Biochemist: The target is the ribbon-helix-helix antitoxin of a Eubacteriales toxin-antitoxin system, and the binder is a nanobody.

Target sequence: MVKDAYDMFFKNISMQFHDDSLVNALVEDAEELAKYGEKRVALENFLENVLANEVTISKEAVTLAEKAFSDAPNDYDIEIINELKKTDVT

Starting nanobody: QVQLVESGGGLVQAGGSLRLSCTASGYTEGFSIMAWYRQAPGKERELVAAIGPYGRTVYADSVKGRFTISRDNTKNTVSLQMDSLKPEDTAVYYCNARNLKFSEYGSNRFWGQGTQVTVSS

Predicted complex (target, then binder):
């Protein structure tokens, strides 16, 4: 996974949602997964929850997530990105 | 309110196996992460394994290849198959789950009471 894009993604999320208790909880879960070296799973889990909770993240965040997955594309991650693009309005 | 109930702990000899199970009681619209943590005497609680709603798994390095986490979303159950057990696996094991959909009016992270696993040499 592209580490710089991963870090920039969560920085973007933090700036947009710094006082949002739901998003902060989702970030905390992702950080816990990443602590054990599975950043790709952490990002996948975060984005699954974003979709399930109808959180609208910025177009920049979606682009960063797509870039983070770009070193080892798989069908599951591509589908998540495509769903996010349908709801991306910021 | 969701409550998590663990079962399957006990005493086992080194090299043996145990299967832990955790079932959610109460209403939920589903869980994102379900996980097992453990805490040995005098140590901090640590993640053992976690599983996302679509089956993606995370394991602590110390248990990779020996433990297998699984979940049954229709029963809101998470299980941990523990094989090739070692004395250092001795701990209280805690089930953890978080709501997939956030509730503004209640807790969104839930912990079980714990189940003891003791591995004798």
């Amino acid at each position: 996974m592209v580490k710089d894009a991963y870090d920039m993604f969560f920085k973007n999320i933090s700036m947009q949602f710094h006082d949002d208790s739901l998003v902060n909880a989702l970030v905390e879960d992702a950080e816990e997964l990443a602590k054990y070296g599975e950043k790709r799973v952490a990002l996948e889990n975060f984005l699954e929850n974003v979709l399930a909770n109808e959180v609208t993240i910025s177009k920049e965040a979606v682009t960063l997530a797509e870039k983070a997955f770009s070193d080892a594309p798989n069908d599951y991650d591509i589908e998540i990105i495509n769903e996010l693009k349908k709801t991306d309005v910021t | 309110q969701v409550q998590l109930v663990e079962s399957g702990g006990g005493l086992v000899q080194a090299g043996g196996s145990l299967r832990l199970s955790c079932t959610a009681s109460g209403y939920t619209e589903g869980f994102s992460i379900m996980a097992w943590y453990r805490q040995a005497p005098g140590k901090e609680r640590e993640l053992v394994a976690a599983i996302g709603p679509y089956g993606r798994t995370v394991y602590a390095d110390s248990v990779k290849g020996r433990f297998t986490i699984s979940r049954d979303n229709t029963k809101n159950t998470v299980s941990l198959q523990m094989d090739s057990l070692k004395p250092e696996d001795t701990a209280v094991y805690y089930c953890n789950a978080r709501n997939l959909k956030f509730s503004e009016y209640g807790s969104n992270r839930f912990w079980g009471q714990g189940t003891q696993v003791t591995v004798s040499s």

With each chain numbered sequentially, what does the site look like?

Structural biologist: It is a mostly helical, acidic surface, where the target's D29, E32, E44 and E48 lie among L22, L33, Y36, V41 and Y76. The nanobody meets it with all three CDRs and some framework. Every structure here is computed, and each effect on binding comes from an interface score rather than an experiment.

Biochemist: The first candidate is I33→T + Y54→N + R56→L + K101→A. How does it fare?

Structural biologist: It is far inferior by the score. No reliable pose emerges, so only the old contacts can guide us. I33 rests on the target's L33 and N45, Y54 on its E48 and Y76, and R56 forms a salt bridge with its E44. Shrinking two packing groups while removing two positive charges plausibly costs too much.

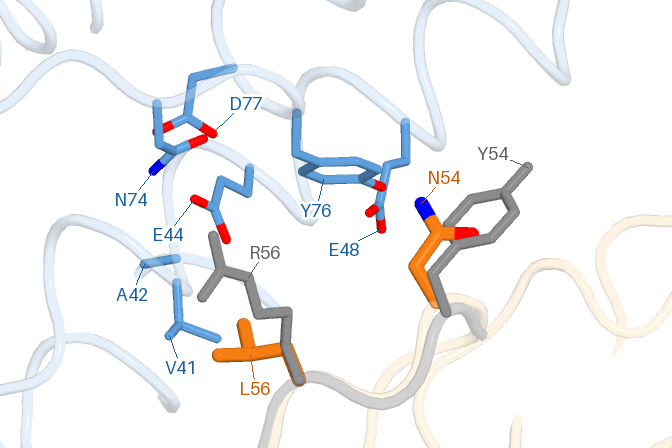
R56→L and Y54→N laid onto the earlier pose near the target's E44, E48 and Y76, with old side chains gray, new ones orange and target residues blue. Throughout, dashed lines are the polar contacts of just the one model drawn; only those that persist from model to model count as bonds in the text.

Biochemist: What about F102→R + R109→K, in CDR3?

Structural biologist: The pair is predicted to be tolerated, leaving things about level. R102 still lies against the target's L22, though the backbone hydrogen bond to its N53 goes, and lysine keeps the salt bridge with its E32. The starting design remains the running best.

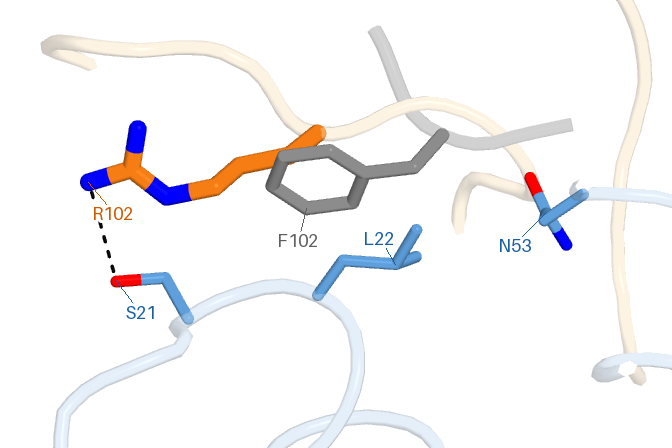
F102→R beside the target's S21, L22 and N53.

Biochemist: And E29→G + P53→A + F102→R + G106→V?

Structural biologist: That is predicted to be damaging, even though R102 now pairs with the target's D20. Nanobody positions 29 and 106 make no lasting contact, while alanine at 53 gives up proline's packing on the target's E48. Since R102 was tolerated before, I suspect the other swaps, perhaps through loop shape.

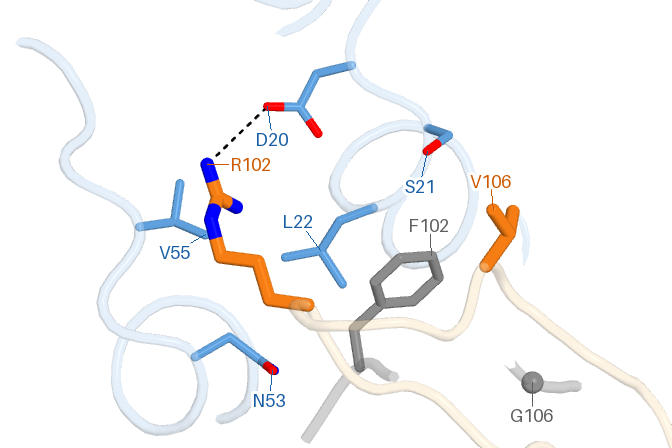
F102→R and G106→V, with the target's D20, L22 and N53.

Biochemist: What happens with T57→S + R109→D?

Structural biologist: By the score it is far inferior, and the model cannot place it with confidence. T57 has no steady contact to lose, but R109 pairs with the target's E32. Lysine preserved that pairing, whereas aspartate would bring acid up against acid, making it the likelier culprit.

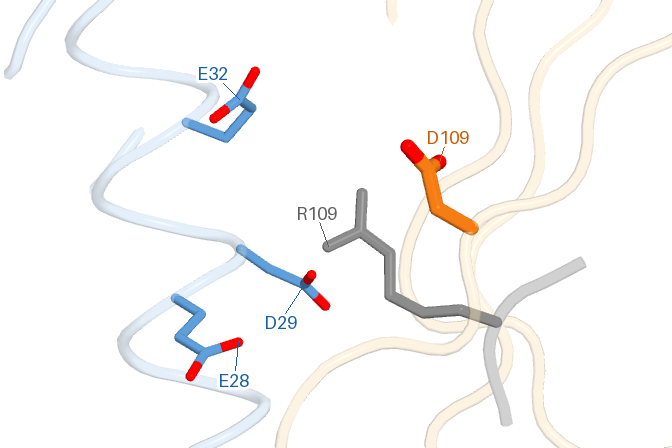
R109→D near the target's E28, D29 and E32.

Biochemist: How about R98→F + F102→V?

Structural biologist: This candidate is inferior by the score. F98 lies along the target's A25, E28 and D29 but cannot keep arginine's salt bridge to D29. V102 falls out of contact, the pose shifts, and L100 loses the target's A52 and N53. The added packing apparently fails to cover those losses.

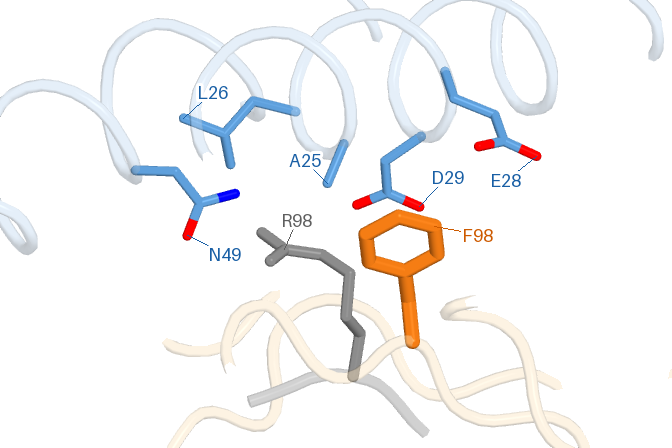
R98→F with the target's A25, E28 and D29.

Biochemist: Now G52→T + Y54→R + L100→V + F102→S, across CDR2 and CDR3?

Structural biologist: It is far superior by the score and becomes the running best. Where glycine made no steady contact, T52 packs against the target's N45 and hydrogen-bonds to its E48. R54 keeps tyrosine's packing on E48 and Y76, adding a backbone hydrogen bond to E48 and a salt bridge to the target's E83.

In the shifted pose, V100 sits on the target's L22 and L26, S102 is out of contact, and R98 also reaches the target's E28. Better pairing with the acids probably helps, but no single swap can take the credit.

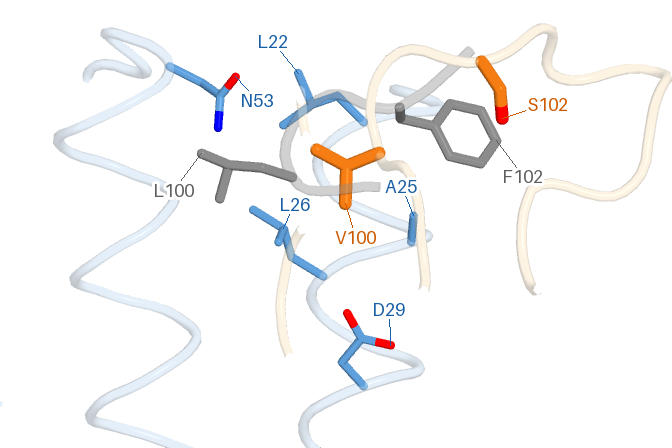
L100→V and F102→S near the target's L22, L26 and N53, with the old binder laid onto the new pose.

Biochemist: On that background, what does R54→F + K101→D do?

Structural biologist: It is predicted to be damaging. Phenylalanine packs on the target's E48 and N49 but loses Y76, the E83 salt bridge and the backbone hydrogen bond. T52 also lets go of E48. D101 makes no steady contact, though its negative charge may suit this surface poorly.

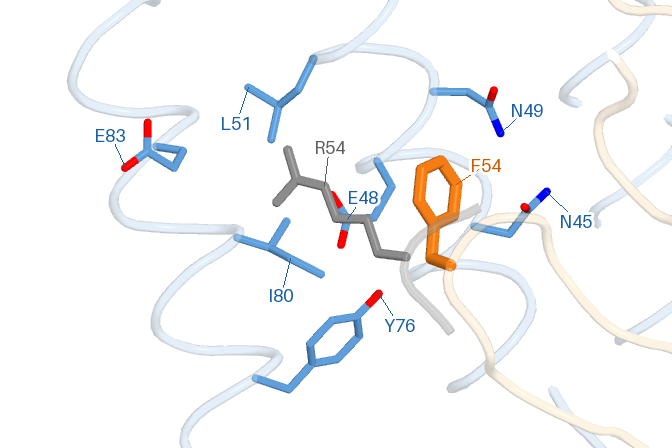
R54→F among the target's E48, N49, Y76 and E83.

Biochemist: And P53→S + R56→I + V58→K + R98→I?

Structural biologist: The predicted damage is large, with no dependable pose. Isoleucines cannot replace the salt bridges from R56 to the target's E44, or from R98 to its E28 and D29. Those losses could explain it, although lysine may also fit badly where V58 meets the target's E38 and V41.

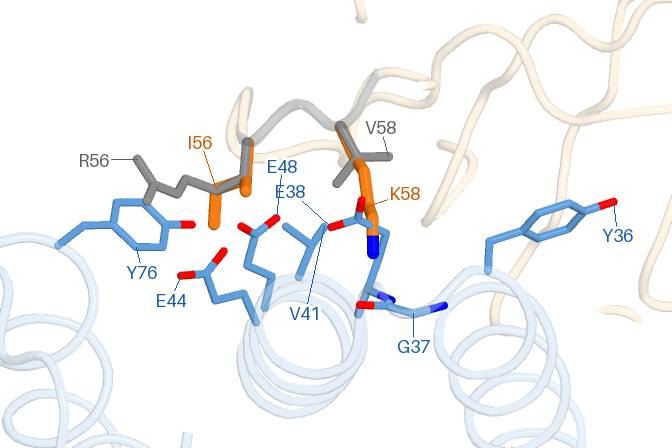
R56→I and V58→K laid onto the earlier pose, near the target's E38, V41 and E44.

Biochemist: What of T52→D + R56→K, both in CDR2?

Structural biologist: That is far inferior by the score, again without a trustworthy pose. Aspartate would put a negative charge where threonine hydrogen-bonds to the target's E48. Lysine keeps the charge at 56 but lacks the flat guanidinium group of the arginine that lies against the target's E44 and Y76. Either could matter.

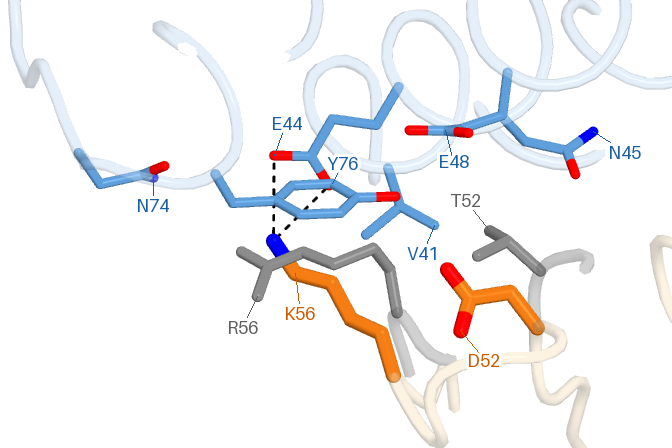
R56→K and T52→D near the target's E44, E48 and Y76.

Biochemist: How does I33→L + G106→S compare?

Structural biologist: It is predicted to be advantageous and takes over as the running best. In CDR1, leucine keeps isoleucine's packing on the target's L33 and N45 but loses D29, while S106 makes no steady contact. The contacts don't explain the gain, which might reflect side-chain fit or loop conformation.

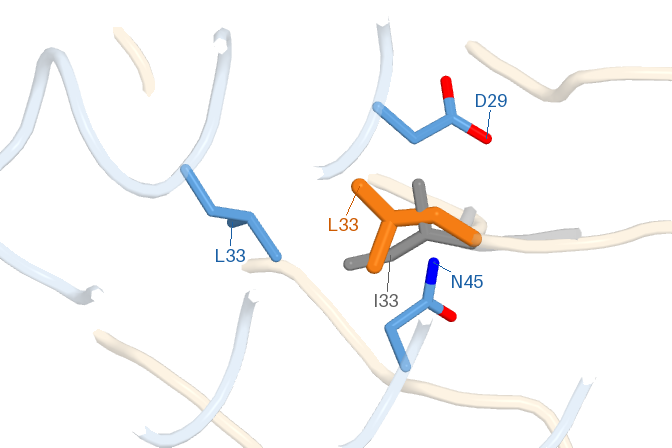
The nanobody's I33→L beside the target's D29, L33 and N45.

Biochemist: Then V58→A + S107→G?

Structural biologist: Superior by the score, so both swaps join the running best. Alanine still meets the target's E38 and V41, and position 107 only grazes its A25, as before. Elsewhere, framework K64 gains a salt bridge to E38, and the nanobody's Y37 and L33 pack on the target's E32 and D29 respectively, though S32 loses a hydrogen bond to D29. Smaller side chains may let the surfaces settle together.

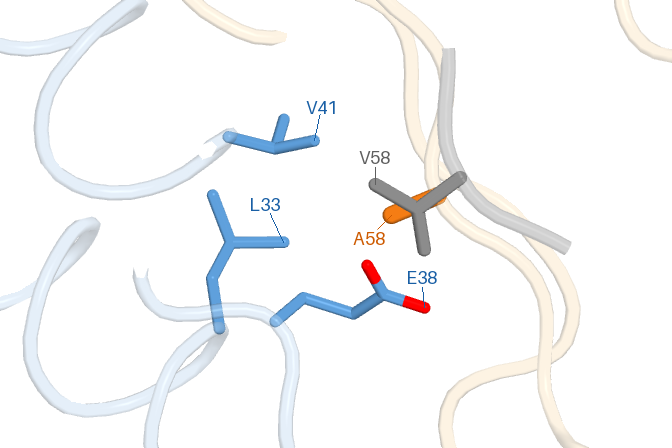
V58→A with the target's L33, E38 and V41.

Biochemist: What about A50→Q + R56→A?

Structural biologist: This is predicted to be severely damaging. Q50 gains packing and a hydrogen bond at the target's E32, but A56 touches only its V41, abandoning E44 and Y76. Both T52 and R54 lose their hydrogen bonds to the target's E48, suggesting that CDR2 loosens as a whole.

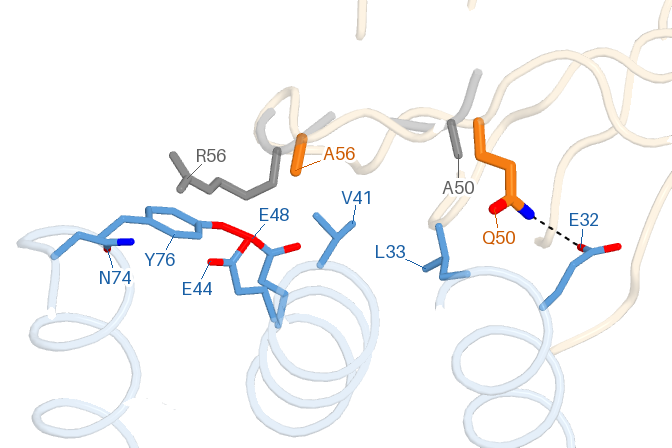
R56→A and A50→Q, with the target's E32, V41, E44 and Y76.

Biochemist: And S32→H + T52→A?

Structural biologist: The score makes it far inferior. Histidine keeps serine's hydrogen bond to the target's N49 and adds packing there. Alanine still touches the target's N45 but has no hydroxyl to offer E48. That missing bond is the clearest loss, though histidine's bulk may contribute.

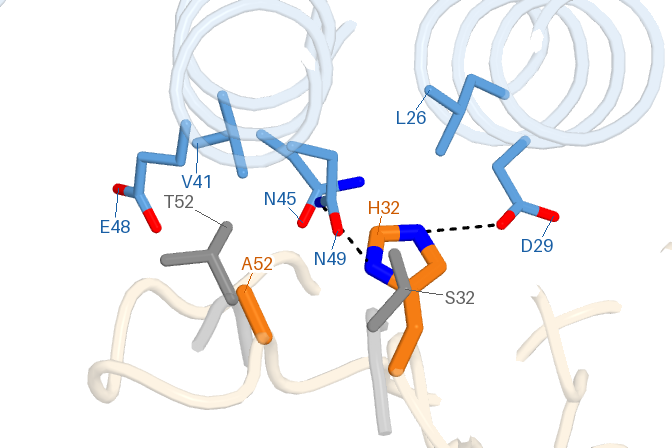
S32→H and T52→A near the target's N45, E48 and N49.

Biochemist: What comes of P53→R + R56→W?

Structural biologist: It is predicted to be strongly damaging. R53 merely brushes the target's E48, and tryptophan packs on its V41 and E44 with no salt bridge. T52 and R54 again lose their hydrogen bonds to E48. An arginine elsewhere in the loop seems no substitute, and removing proline may alter the loop's shape.

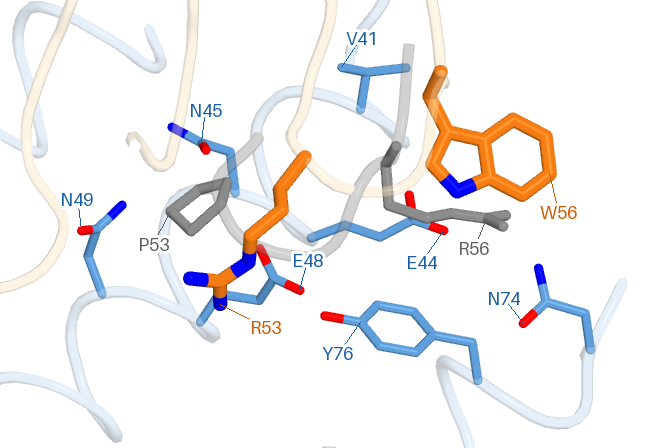
R56→W and P53→R near the target's V41, E44 and E48.

Biochemist: How about S32→K + L33→I + R54→K + G107→F?

Structural biologist: Far inferior by the score, despite F107 gaining contact with the target's A25, L26 and D29. K32 loses the hydrogen bond to the target's N49, and I33 loses D29. K54 pairs with the target's E48 instead of E83, while the hydrogen bonds from T52 and the backbone of 54 disappear. Keeping the charge may not preserve the geometry, but four swaps blur the cause.

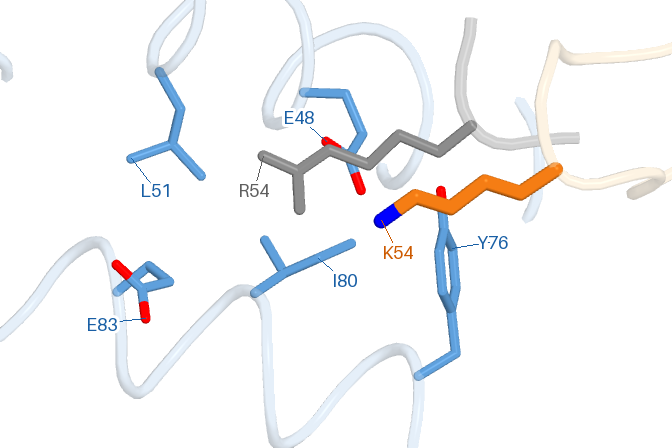
R54→K with the target's E48, Y76 and E83.

Biochemist: And T52→I + Y59→D?

Structural biologist: Heavy damage is predicted. Isoleucine touches more of the target, spanning V41, E44, N45 and E48, but cannot hydrogen-bond to E48. D59 adds a negative charge close to the target's E38, and R56 ends up near its like-charged R40. Extra packing appears a poor trade for threonine's hydroxyl.

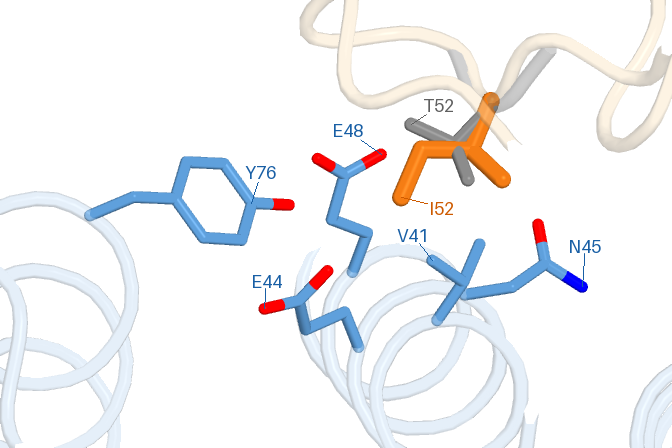
T52→I among the target's V41, E44, N45 and E48.

Biochemist: What does L33→R + R54→H give?

Structural biologist: It is far inferior by the score. R33 forms salt bridges with the target's D29 and E32 but gives up packing on its L33 and N45. H54 hydrogen-bonds to the target's E48 and Y76 yet no longer reaches E83, and T52 loses its bond to E48. New salt bridges alone do not seem to be enough.

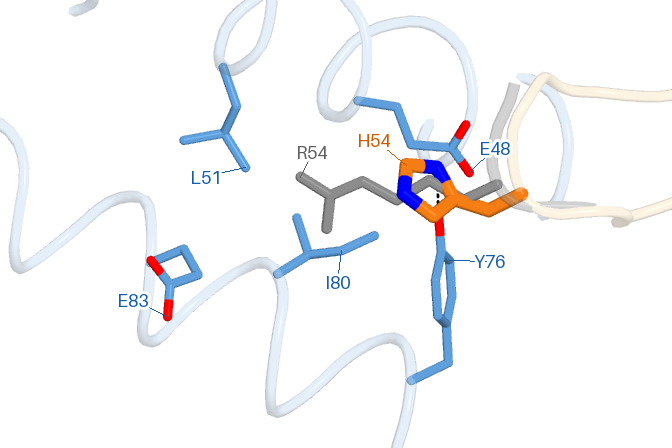
R54→H with the target's E48, Y76 and E83.

Biochemist: And L33→A + R98→F?

Structural biologist: That pair is predicted to be damaging. A33 makes a backbone hydrogen bond to the target's D29 but loses leucine's packing. F98 covers the target's A25, E28 and D29 without either of arginine's salt bridges, and K64 parts from the target's E38. Both swaps remove plausible anchors.

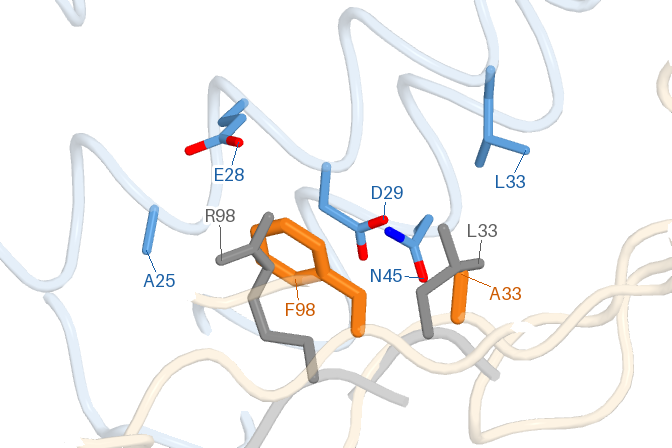
R98→F and the nanobody's L33→A, with the target's E28, D29, L33 and N45.

Biochemist: So which design comes out on top?

Structural biologist: The one carrying I33→L + G52→T + Y54→R + V58→A + L100→V + F102→S + G106→S + S107→G. It is far superior to the start by the score, with a confidently predicted interface.

Final nanobody: QVQLVESGGGLVQAGGSLRLSCTASGYTEGFSLMAWYRQAPGKERELVAAITPRGRTAYADSVKGRFTISRDNTKNTVSLQMDSLKPEDTAVYYCNARNVKSSEYSGNRFWGQGTQVTVSS

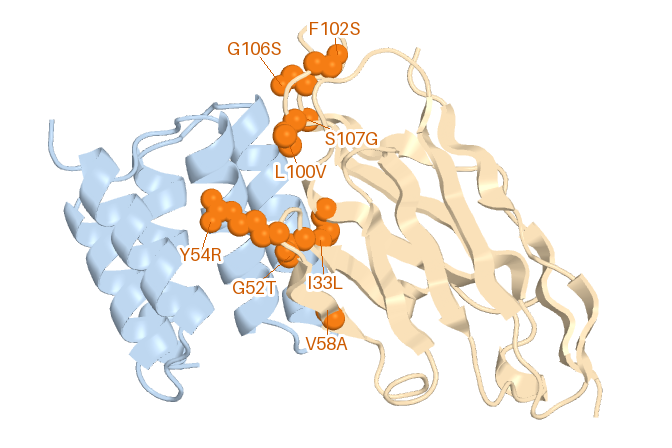
The whole final complex, target pale blue and binder pale orange, with side chains that differ from the start as orange spheres.

Biochemist: What does this target want from a binder?

Structural biologist: The predictions favor well-placed positive charges and hydrogen-bond donors. In CDR2, that means threonine at 52 for the target's E48, arginine at 54 for its E48, Y76 and E83, and arginine at 56 for its E44 and Y76. In CDR3, they favor arginine at 98 for the target's E28 and D29.

Modest side chains suit the surrounding positions: leucine at 33 against the target's L33 and N45, serine at 32 for its N49, alanine at 58 on its V41, and valine at 100 on its L22. The framework's Y37, L47 and K64 engage the target's E32, Y36 and E38 respectively.

The predictions disfavor adding aspartates facing this surface, exchanging those arginines for hydrophobic groups, and disturbing the hydrogen bonds to E48. Because the swaps always come in groups, each positional preference remains an inference.